The target is an AraC-like DNA-binding protein from Weeksellaceae: MQKDLDAEYFNKIPGLKPNYVKNILGQLEKFEEENKYTDSQLSIKLLSENFGTNYVYLSKLINEYKGKNFNVYINDLRLEYAVELLKNKRYLNVDIKDLSALAGFSTPYNFSSNFVRKYKIKPSYFIKLLKEKA

The starting design is an 89-residue minibinder: MLSAEEAADLLERIARNGGRVPKEDYDAISDALARVSPEERRFFISYFVNANSSVEFDEETGIYSPPPDGAEEARLILEHFGRVFRAAA

Co-folded model of the target and the binder:
Amino acid sequence: MQKDLDAEYFNKIPGLKPNYVKNILGQLEKFEEENKYTDSQLSIKLLSENFGTNYVYLSKLINEYKGKNFNVYINDLRLEYAVELLKNKRYLNVDIKDLSALAGFSTPYNFSSNFVRKYKIKPSYFIKLLKEKA
Amino acid sequence: MLSAEEAADLLERIARNGGRVPKEDYDAISDALARVSPEERRFFISYFVNANSSVEFDEETGIYSPPPDGAEEARLILEHFGRVFRAAA
Repeated sequence: MQKDLDAEYFNKIPGLKPNYVKNILGQLEKFEEENKYTDSQLSIKLLSENFGTNYVYLSKLINEYKGKNFNVYINDLRLEYAVELLKNKRYLNVDIKDLSALAGFSTPYNFSSNFVRKYKIKPSYFIKLLKEKA
Repeated sequence: MLSAEEAADLLERIARNGGRVPKEDYDAISDALARVSPEERRFFISYFVNANSSVEFDEETGIYSPPPDGAEEARLILEHFGRVFRAAA
């Protein structure tokens, strides 16, 4: 039964063997656990090479299993990281530019635009609400 | 109606031009993919139109554009579709 569920779950991409998919998804899970998405120099090509695959296969895997393209997938992880930092009171007074850099965004503008896309409010307003709750 | 060779040439030009895809080119490429590889067409549509895609559509210009931090990814993905068409030609 577990083998049948694994075979179905990992067999969603034509032309890619289930064990190959499982291996890459395992590497992606470790990548997330180690917060490696905070590296501002990250690219799909570099990540795919580190995983021992190519960027097309990685892009298809992320599309199928995360429901996002690579850019949104990485930026969503970076945003979640930034929000997690804000649970610690010492980060509530950190400038937006520094918070964005800690999360791995290339510019504060890129951080803010992605934050609004995901959370539907400005990061400054979100931080204001957190300060009022604190 | 684009031949595989014409679609490959178009995709290579779009990839070199910042990954900006006019709506009519998107439609033509999608129609061409339906004839060459339905599996790749599904990936193409998902990359540009998925609700969680960072590619934006400007209704005034009629152009799909990647964000600045997604431009390299878009170029690489468009080059892939060009290779799909080259293999079919």

Binder helix 3 lies against target S59, K60 and N63 and the loop from G67 to N69, and also reaches target P14. Binder helix 4 meets hydrophobic target residues I44, Y55, V56 and F70, along with a polar cluster of N71, N75 and N110.

All structures and binding outcomes here are computed, and none is confirmed by measurement. Each trial changes the best binder so far, called the template.

Q: Binder G70, in helix 4, only grazes target N71. What is the predicted binding verdict on G70A?

A: Indifferent: no real change, so the template stays. The added methyl group rests against target N71, but that residue loses hydrogen bonds to binder S54 and the D69 backbone. Gains and losses may cancel.

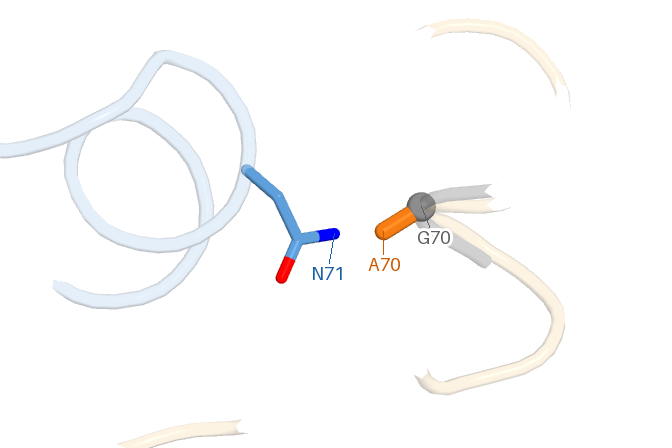
G70A beside target N71, with the old side chain gray, the new one orange and target residues blue. Dashes in these pictures mark polar contacts in a single prediction; the text goes by what most predictions agree on, which may be fewer bonds.

Q: Binder F43, in helix 3, lies against target S59 and K60. Good or bad for predicted binding: F43I?

A: Very bad. The variant cannot be placed reliably on the target. Isoleucine is also hydrophobic, but probably cannot cover the surface that the flat ring does.

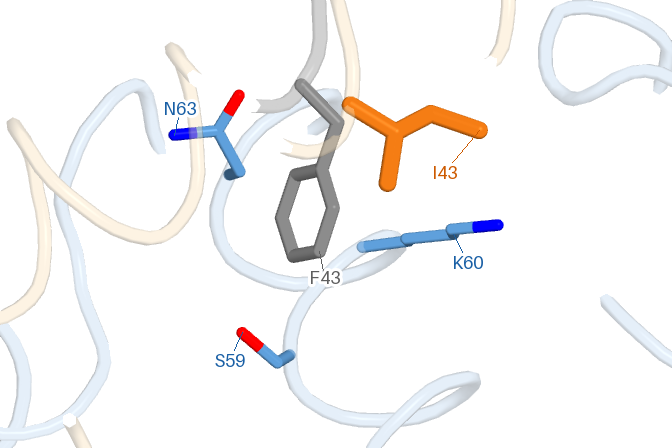
F43I laid onto the template's pose, with target S59, K60 and N63.

Q: Binder E40 forms a salt bridge with target K60, while binder I77 brushes target Y55 and S59. How does predicted affinity respond to E40G/I77A?

A: It falls sharply. Neither new residue holds a contact, and the binder sits differently. The lost charge pair, a helix loosened by glycine and the smaller side chain at 77 could each contribute.

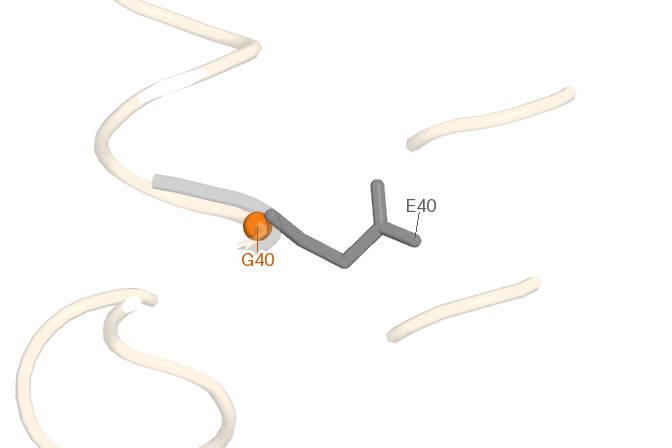
E40G, with the old binder laid onto the new pose and no target residue close enough to draw.

Q: Binder S46 hydrogen-bonds to target N63, binder D69 to target N71, N75 and N110, and binder I77 skims target Y55 and S59. Would S46Q/D69Q/I77M be preferred over the template?

A: No, the template is predicted to bind far better. Q46 reaches target E64 and M77 settles against target Y55 and S59, but Q69 keeps only target N110. Breaking the aspartate's network may outweigh those gains, though this trial cannot separate the changes.

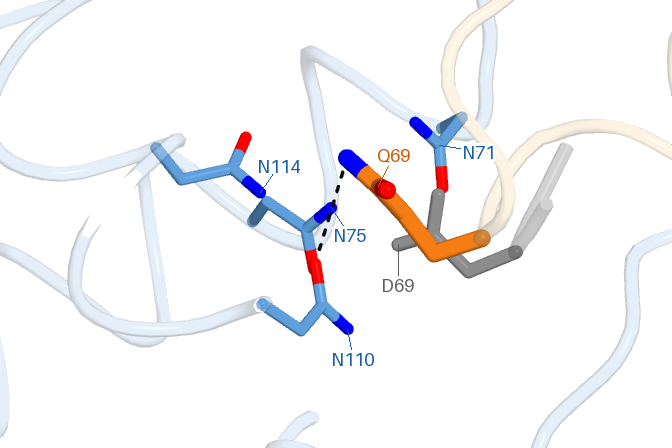
D69Q with target N71, N75, N110 and N114.

Q: Binder L76, in helix 4, rests on target Y55. Is the target expected to be bound less tightly after L76I?

A: Yes, much less tightly. I76 still meets target Y55, but binder R83 loses its hydrogen bond to that tyrosine. Branching closer to the backbone may disturb the fit of the helix.

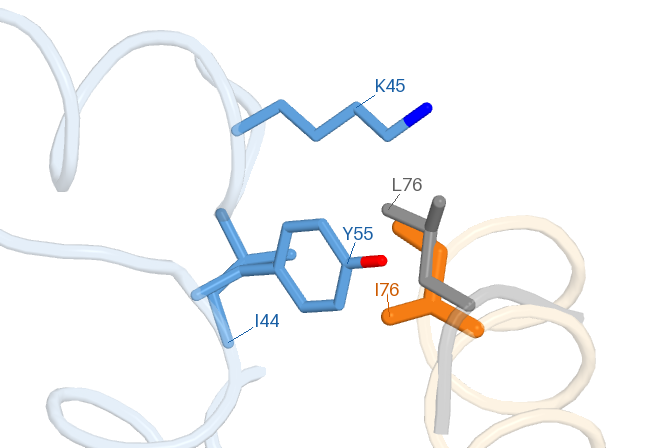
L76I with target I44, K45 and Y55.

Q: Binder G70 grazes target N71, and binder G82, further along helix 4, has no lasting contact. Does G70A/G82A leave predicted binding better or worse?

A: Better, and this becomes the template. A70 presses on target N71, while A82 stays out of contact. Since G70A alone makes no difference, G82A seems to matter, alone or in partnership, perhaps because alanine steadies a helix better than glycine.

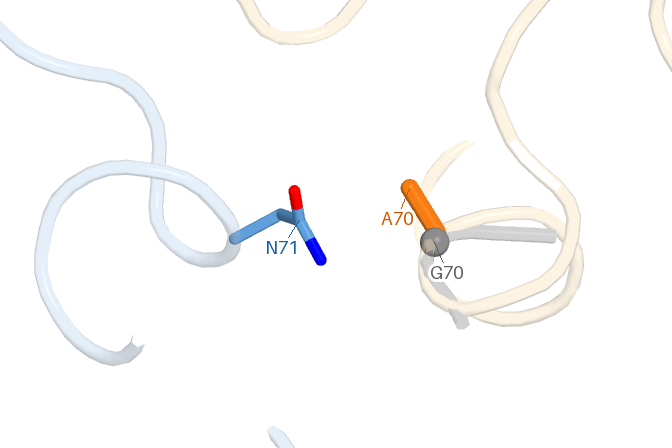
G70A with target N71.

Q: Binder I77 now only brushes target S59. What is the predicted binding verdict on I77M?

A: Favorable: stronger binding is predicted, and M77 is carried forward. It nestles against target Y55 and S59, probably because its long, flexible chain reaches where isoleucine cannot. Helix 3 adjusts too, with binder F43 and N50 gaining contacts as N52 and S53 lose theirs.

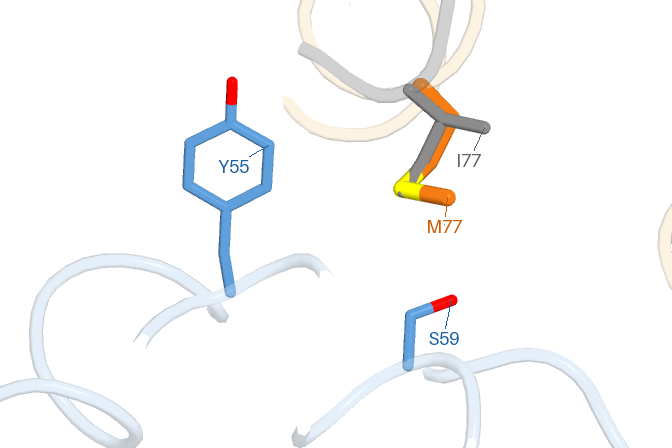
I77M with target Y55 and S59.

Q: Binder S30, in helix 2, has no regular contact with the target. Good or bad for predicted binding: S30V?

A: Bad. V30 makes no contact either, yet binder N50 lets go of target N63, G67 and K68. The effect is presumably indirect, and the contacts do not reveal its route.

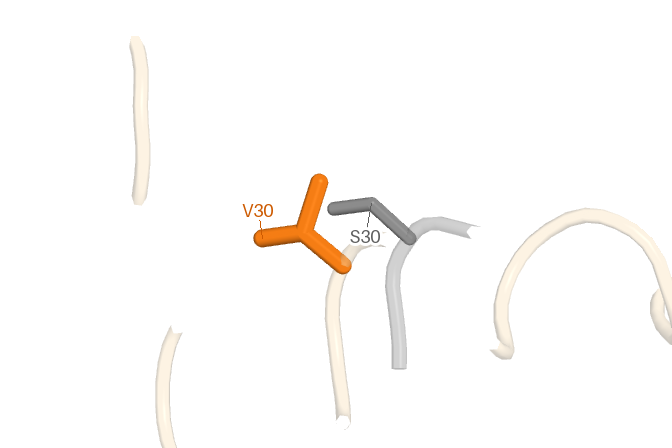
S30V, with no target residue close enough to draw.

Q: Binder S46 hydrogen-bonds to target N63, while binder N17 (helix 1) and V49 (helix 3) hold no contact. How does predicted affinity respond to N17S/S46Q/V49S?

A: It rises, and all three changes join the template. Q46 lies along target N63 and hydrogen-bonds to target E64, while neither new serine engages. Glutamine's reach is a plausible cause, though not isolated. With S46Q and I77M both now in improved designs, D69Q looks the likeliest liability in their earlier combination.

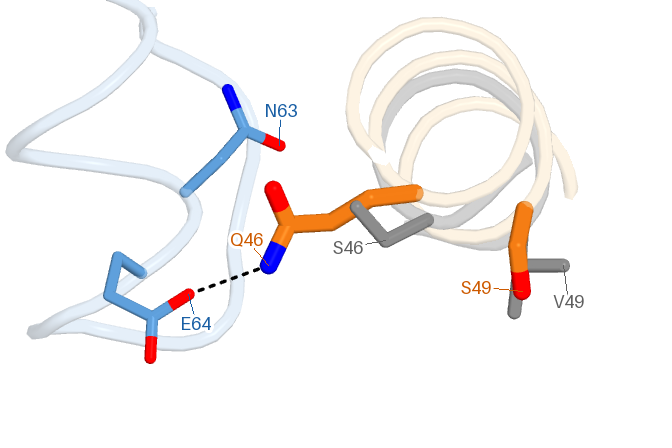
S46Q and V49S with target N63 and E64.

Q: Binder A51 skims target N69, while binder A70 and L76 rest on target N71 and Y55 respectively. Would A51Y/A70L/L76V be preferred over the template?

A: No, the template's modelled binding is far better. No dependable pose emerges. Added bulk at 51 or 70 may crowd the target, or valine may fit poorly at 76, as isoleucine seems to.

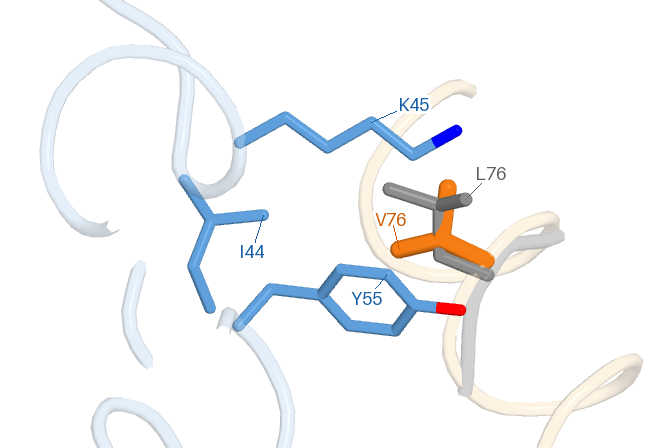
L76V with target I44, K45 and Y55.

Q: Binder E73, in helix 4, hydrogen-bonds to the backbone of target F70 and N71 and leans on F70. Is the target expected to be bound less tightly after E73S?

A: Yes, far less tightly. S73 scarcely reaches target F70, the binder shifts, and binder Q46 and N50 lose hydrogen bonds. Glutamate likely anchors the pose across a gap too wide for serine.

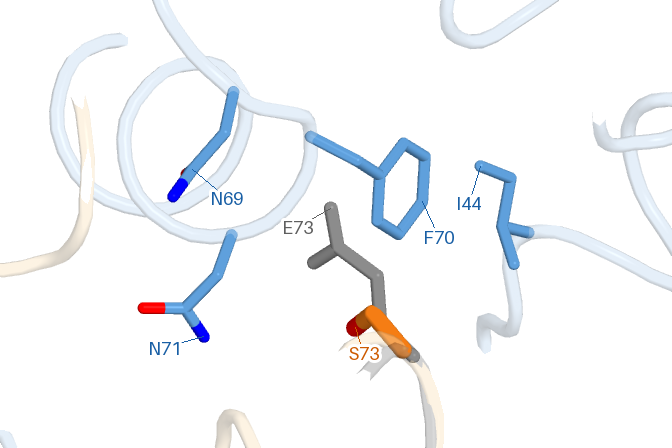
E73S with target I44, N69, F70 and N71.

Q: Binder S53, in helix 3, lightly touches target V72 and R117. Does S53P leave predicted binding better or worse?

A: Neither; it looks about equal, and serine stays. P53 just grazes target R117. This position probably now contributes little, and seems to accommodate proline's rigid ring.

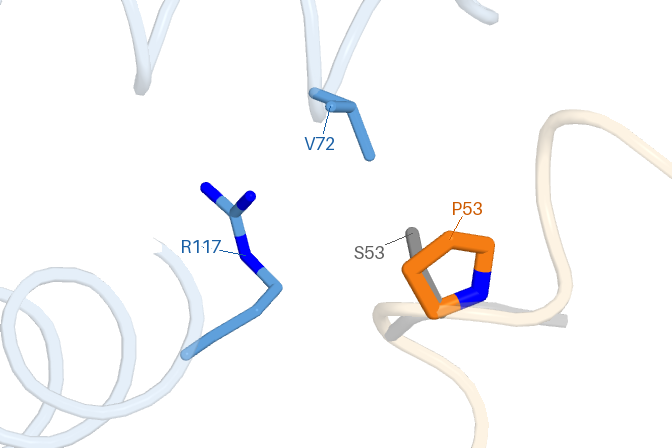
S53P with target V72 and R117.

Q: Binder R42, in helix 3, forms a salt bridge with target E64, and binder L76 sits against target Y55. What is the predicted binding verdict on R42F/L76R?

A: Unfavorable: much weaker binding is predicted, with no trustworthy placement. One change removes a charge pair and the other puts charge into a hydrophobic contact, so either could be responsible.

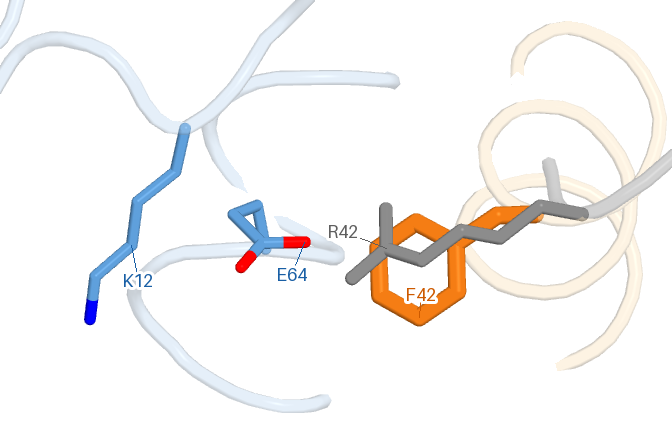
R42F laid onto the template's pose, with target K12 and E64.

Q: Binder E73 holds the backbone of target F70 and N71, and binder R83 hydrogen-bonds to target Y55. Good or bad for predicted binding: E73D/R83L?

A: Bad. D73 touches target I44 but misses the backbone, and L83 disengages. Aspartate keeps the charge yet appears too short, though losing the arginine may also count.

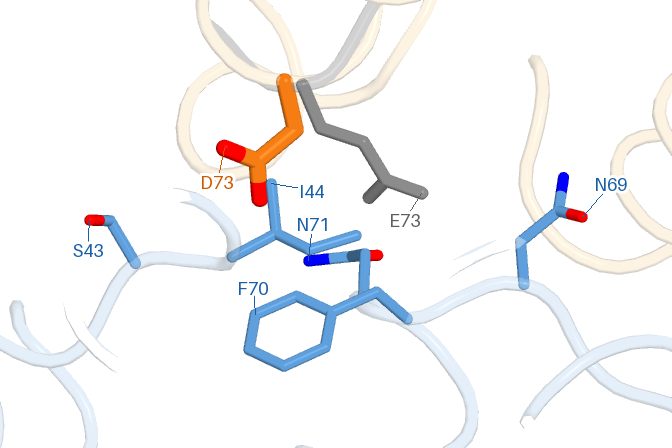
E73D with target S43, I44, N69, F70 and N71.

Q: Binder A70 rests on target N71, while binder E73 and R83 bond to the target backbone and target Y55 respectively. How does predicted affinity respond to A70D/E73L/R83G?

A: It drops steeply. D70 hydrogen-bonds to target N71 and L73 lies against target I44, F70 and N71, but G83 has no contact and binder D69 loses its bonds to target N71 and N75. The new contacts apparently cannot replace the lost polar network.

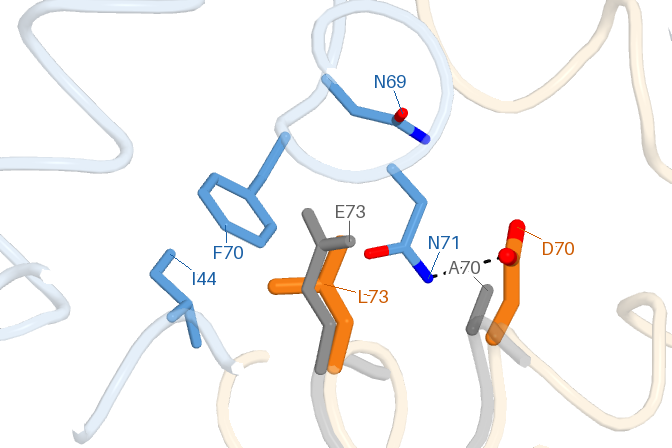
E73L and A70D with target I44, N69, F70 and N71.

Q: Binder H80, in helix 4, leans on target V56. Would H80Y be preferred over the template?

A: No; neither is predicted to bind better, so histidine stays. Y80 makes the same contact, suggesting that either ring can cover the valine.

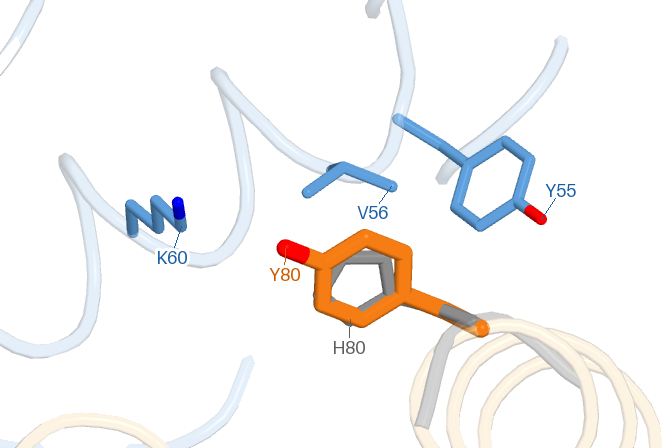
H80Y with target Y55, V56 and K60.

Q: Binder E39, in helix 3, lies against target P14. Is the target expected to be bound less tightly after E39K?

A: Yes, much less tightly. K39 hardly meets the proline, and binder F43 and N50 lose their contacts with target N63. A positive charge may be unwelcome at a site that includes target K12 and K60.

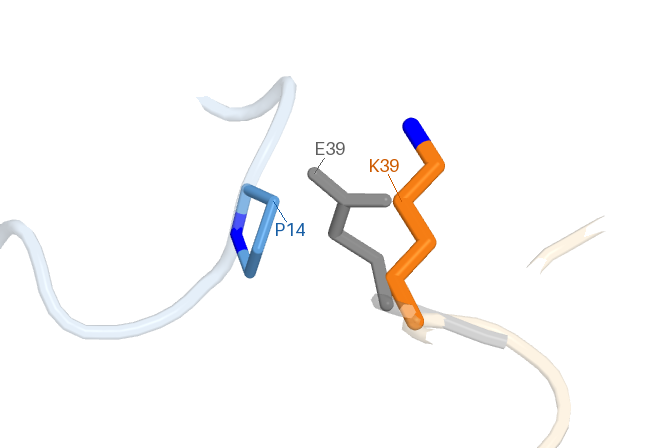
E39K with target P14.

Q: Binder E39 meets target P14, binder F43 covers target S59, K60 and N63, and binder N50 bonds to target N63 while touching K68. Does E39N/F43Q/N50Q leave predicted binding better or worse?

A: Far worse, and the binder finds no convincing position. Losing the ring at 43 is a likely contributor, given F43I, but the other changes may add to it.

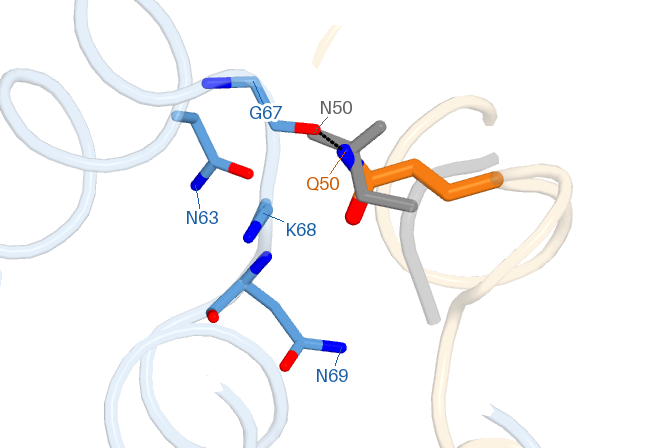
N50Q with target N63, G67, K68 and N69.

The best design carries N17S/S46Q/V49S/G70A/I77M/G82A and is predicted to bind far better than the start, with a confidently modelled interface: MLSAEEAADLLERIARSGGRVPKEDYDAISDALARVSPEERRFFIQYFSNANSSVEFDEETGIYSPPPDAAEEARLMLEHFARVFRAAA

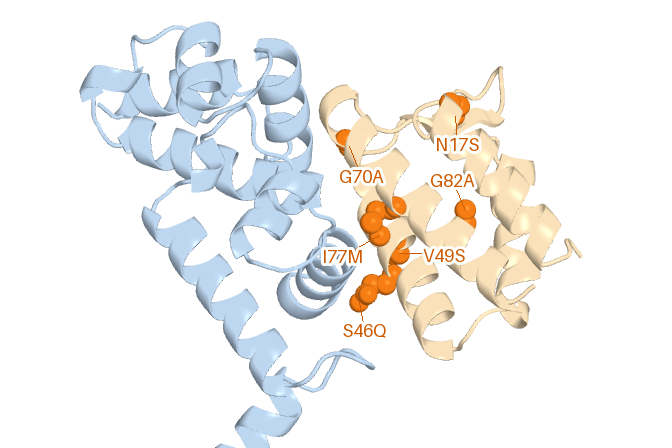
The final complex, with the target pale blue, the binder pale orange and side chains that differ from the start as orange spheres.

On binder helix 4, the predictions favor aspartate at 69 for the target's asparagine cluster and glutamate at 73 to reach the backbone of target F70 and N71. Around target Y55, they favor leucine at binder position 76, methionine at 77 and probably arginine at 83. Alanines at 70 and 82 help as a pair, and either histidine or tyrosine serves at 80.

On helix 3, they favor phenylalanine at 43 and glutamate over lysine at 39. Less directly, combined changes support the salt bridges from binder E40 and R42 to target K60 and E64, and glutamine at 46. Binder N50 adds a hydrogen bond to target N63, while position 53 tolerates proline.

The predictions argue against shortening binder E73, removing the ring at 43, reversing the charge at 39 or branching near the backbone at 76. Even changes that keep a side chain hydrophobic can be costly here, so shape and reach deserve as much care as chemistry.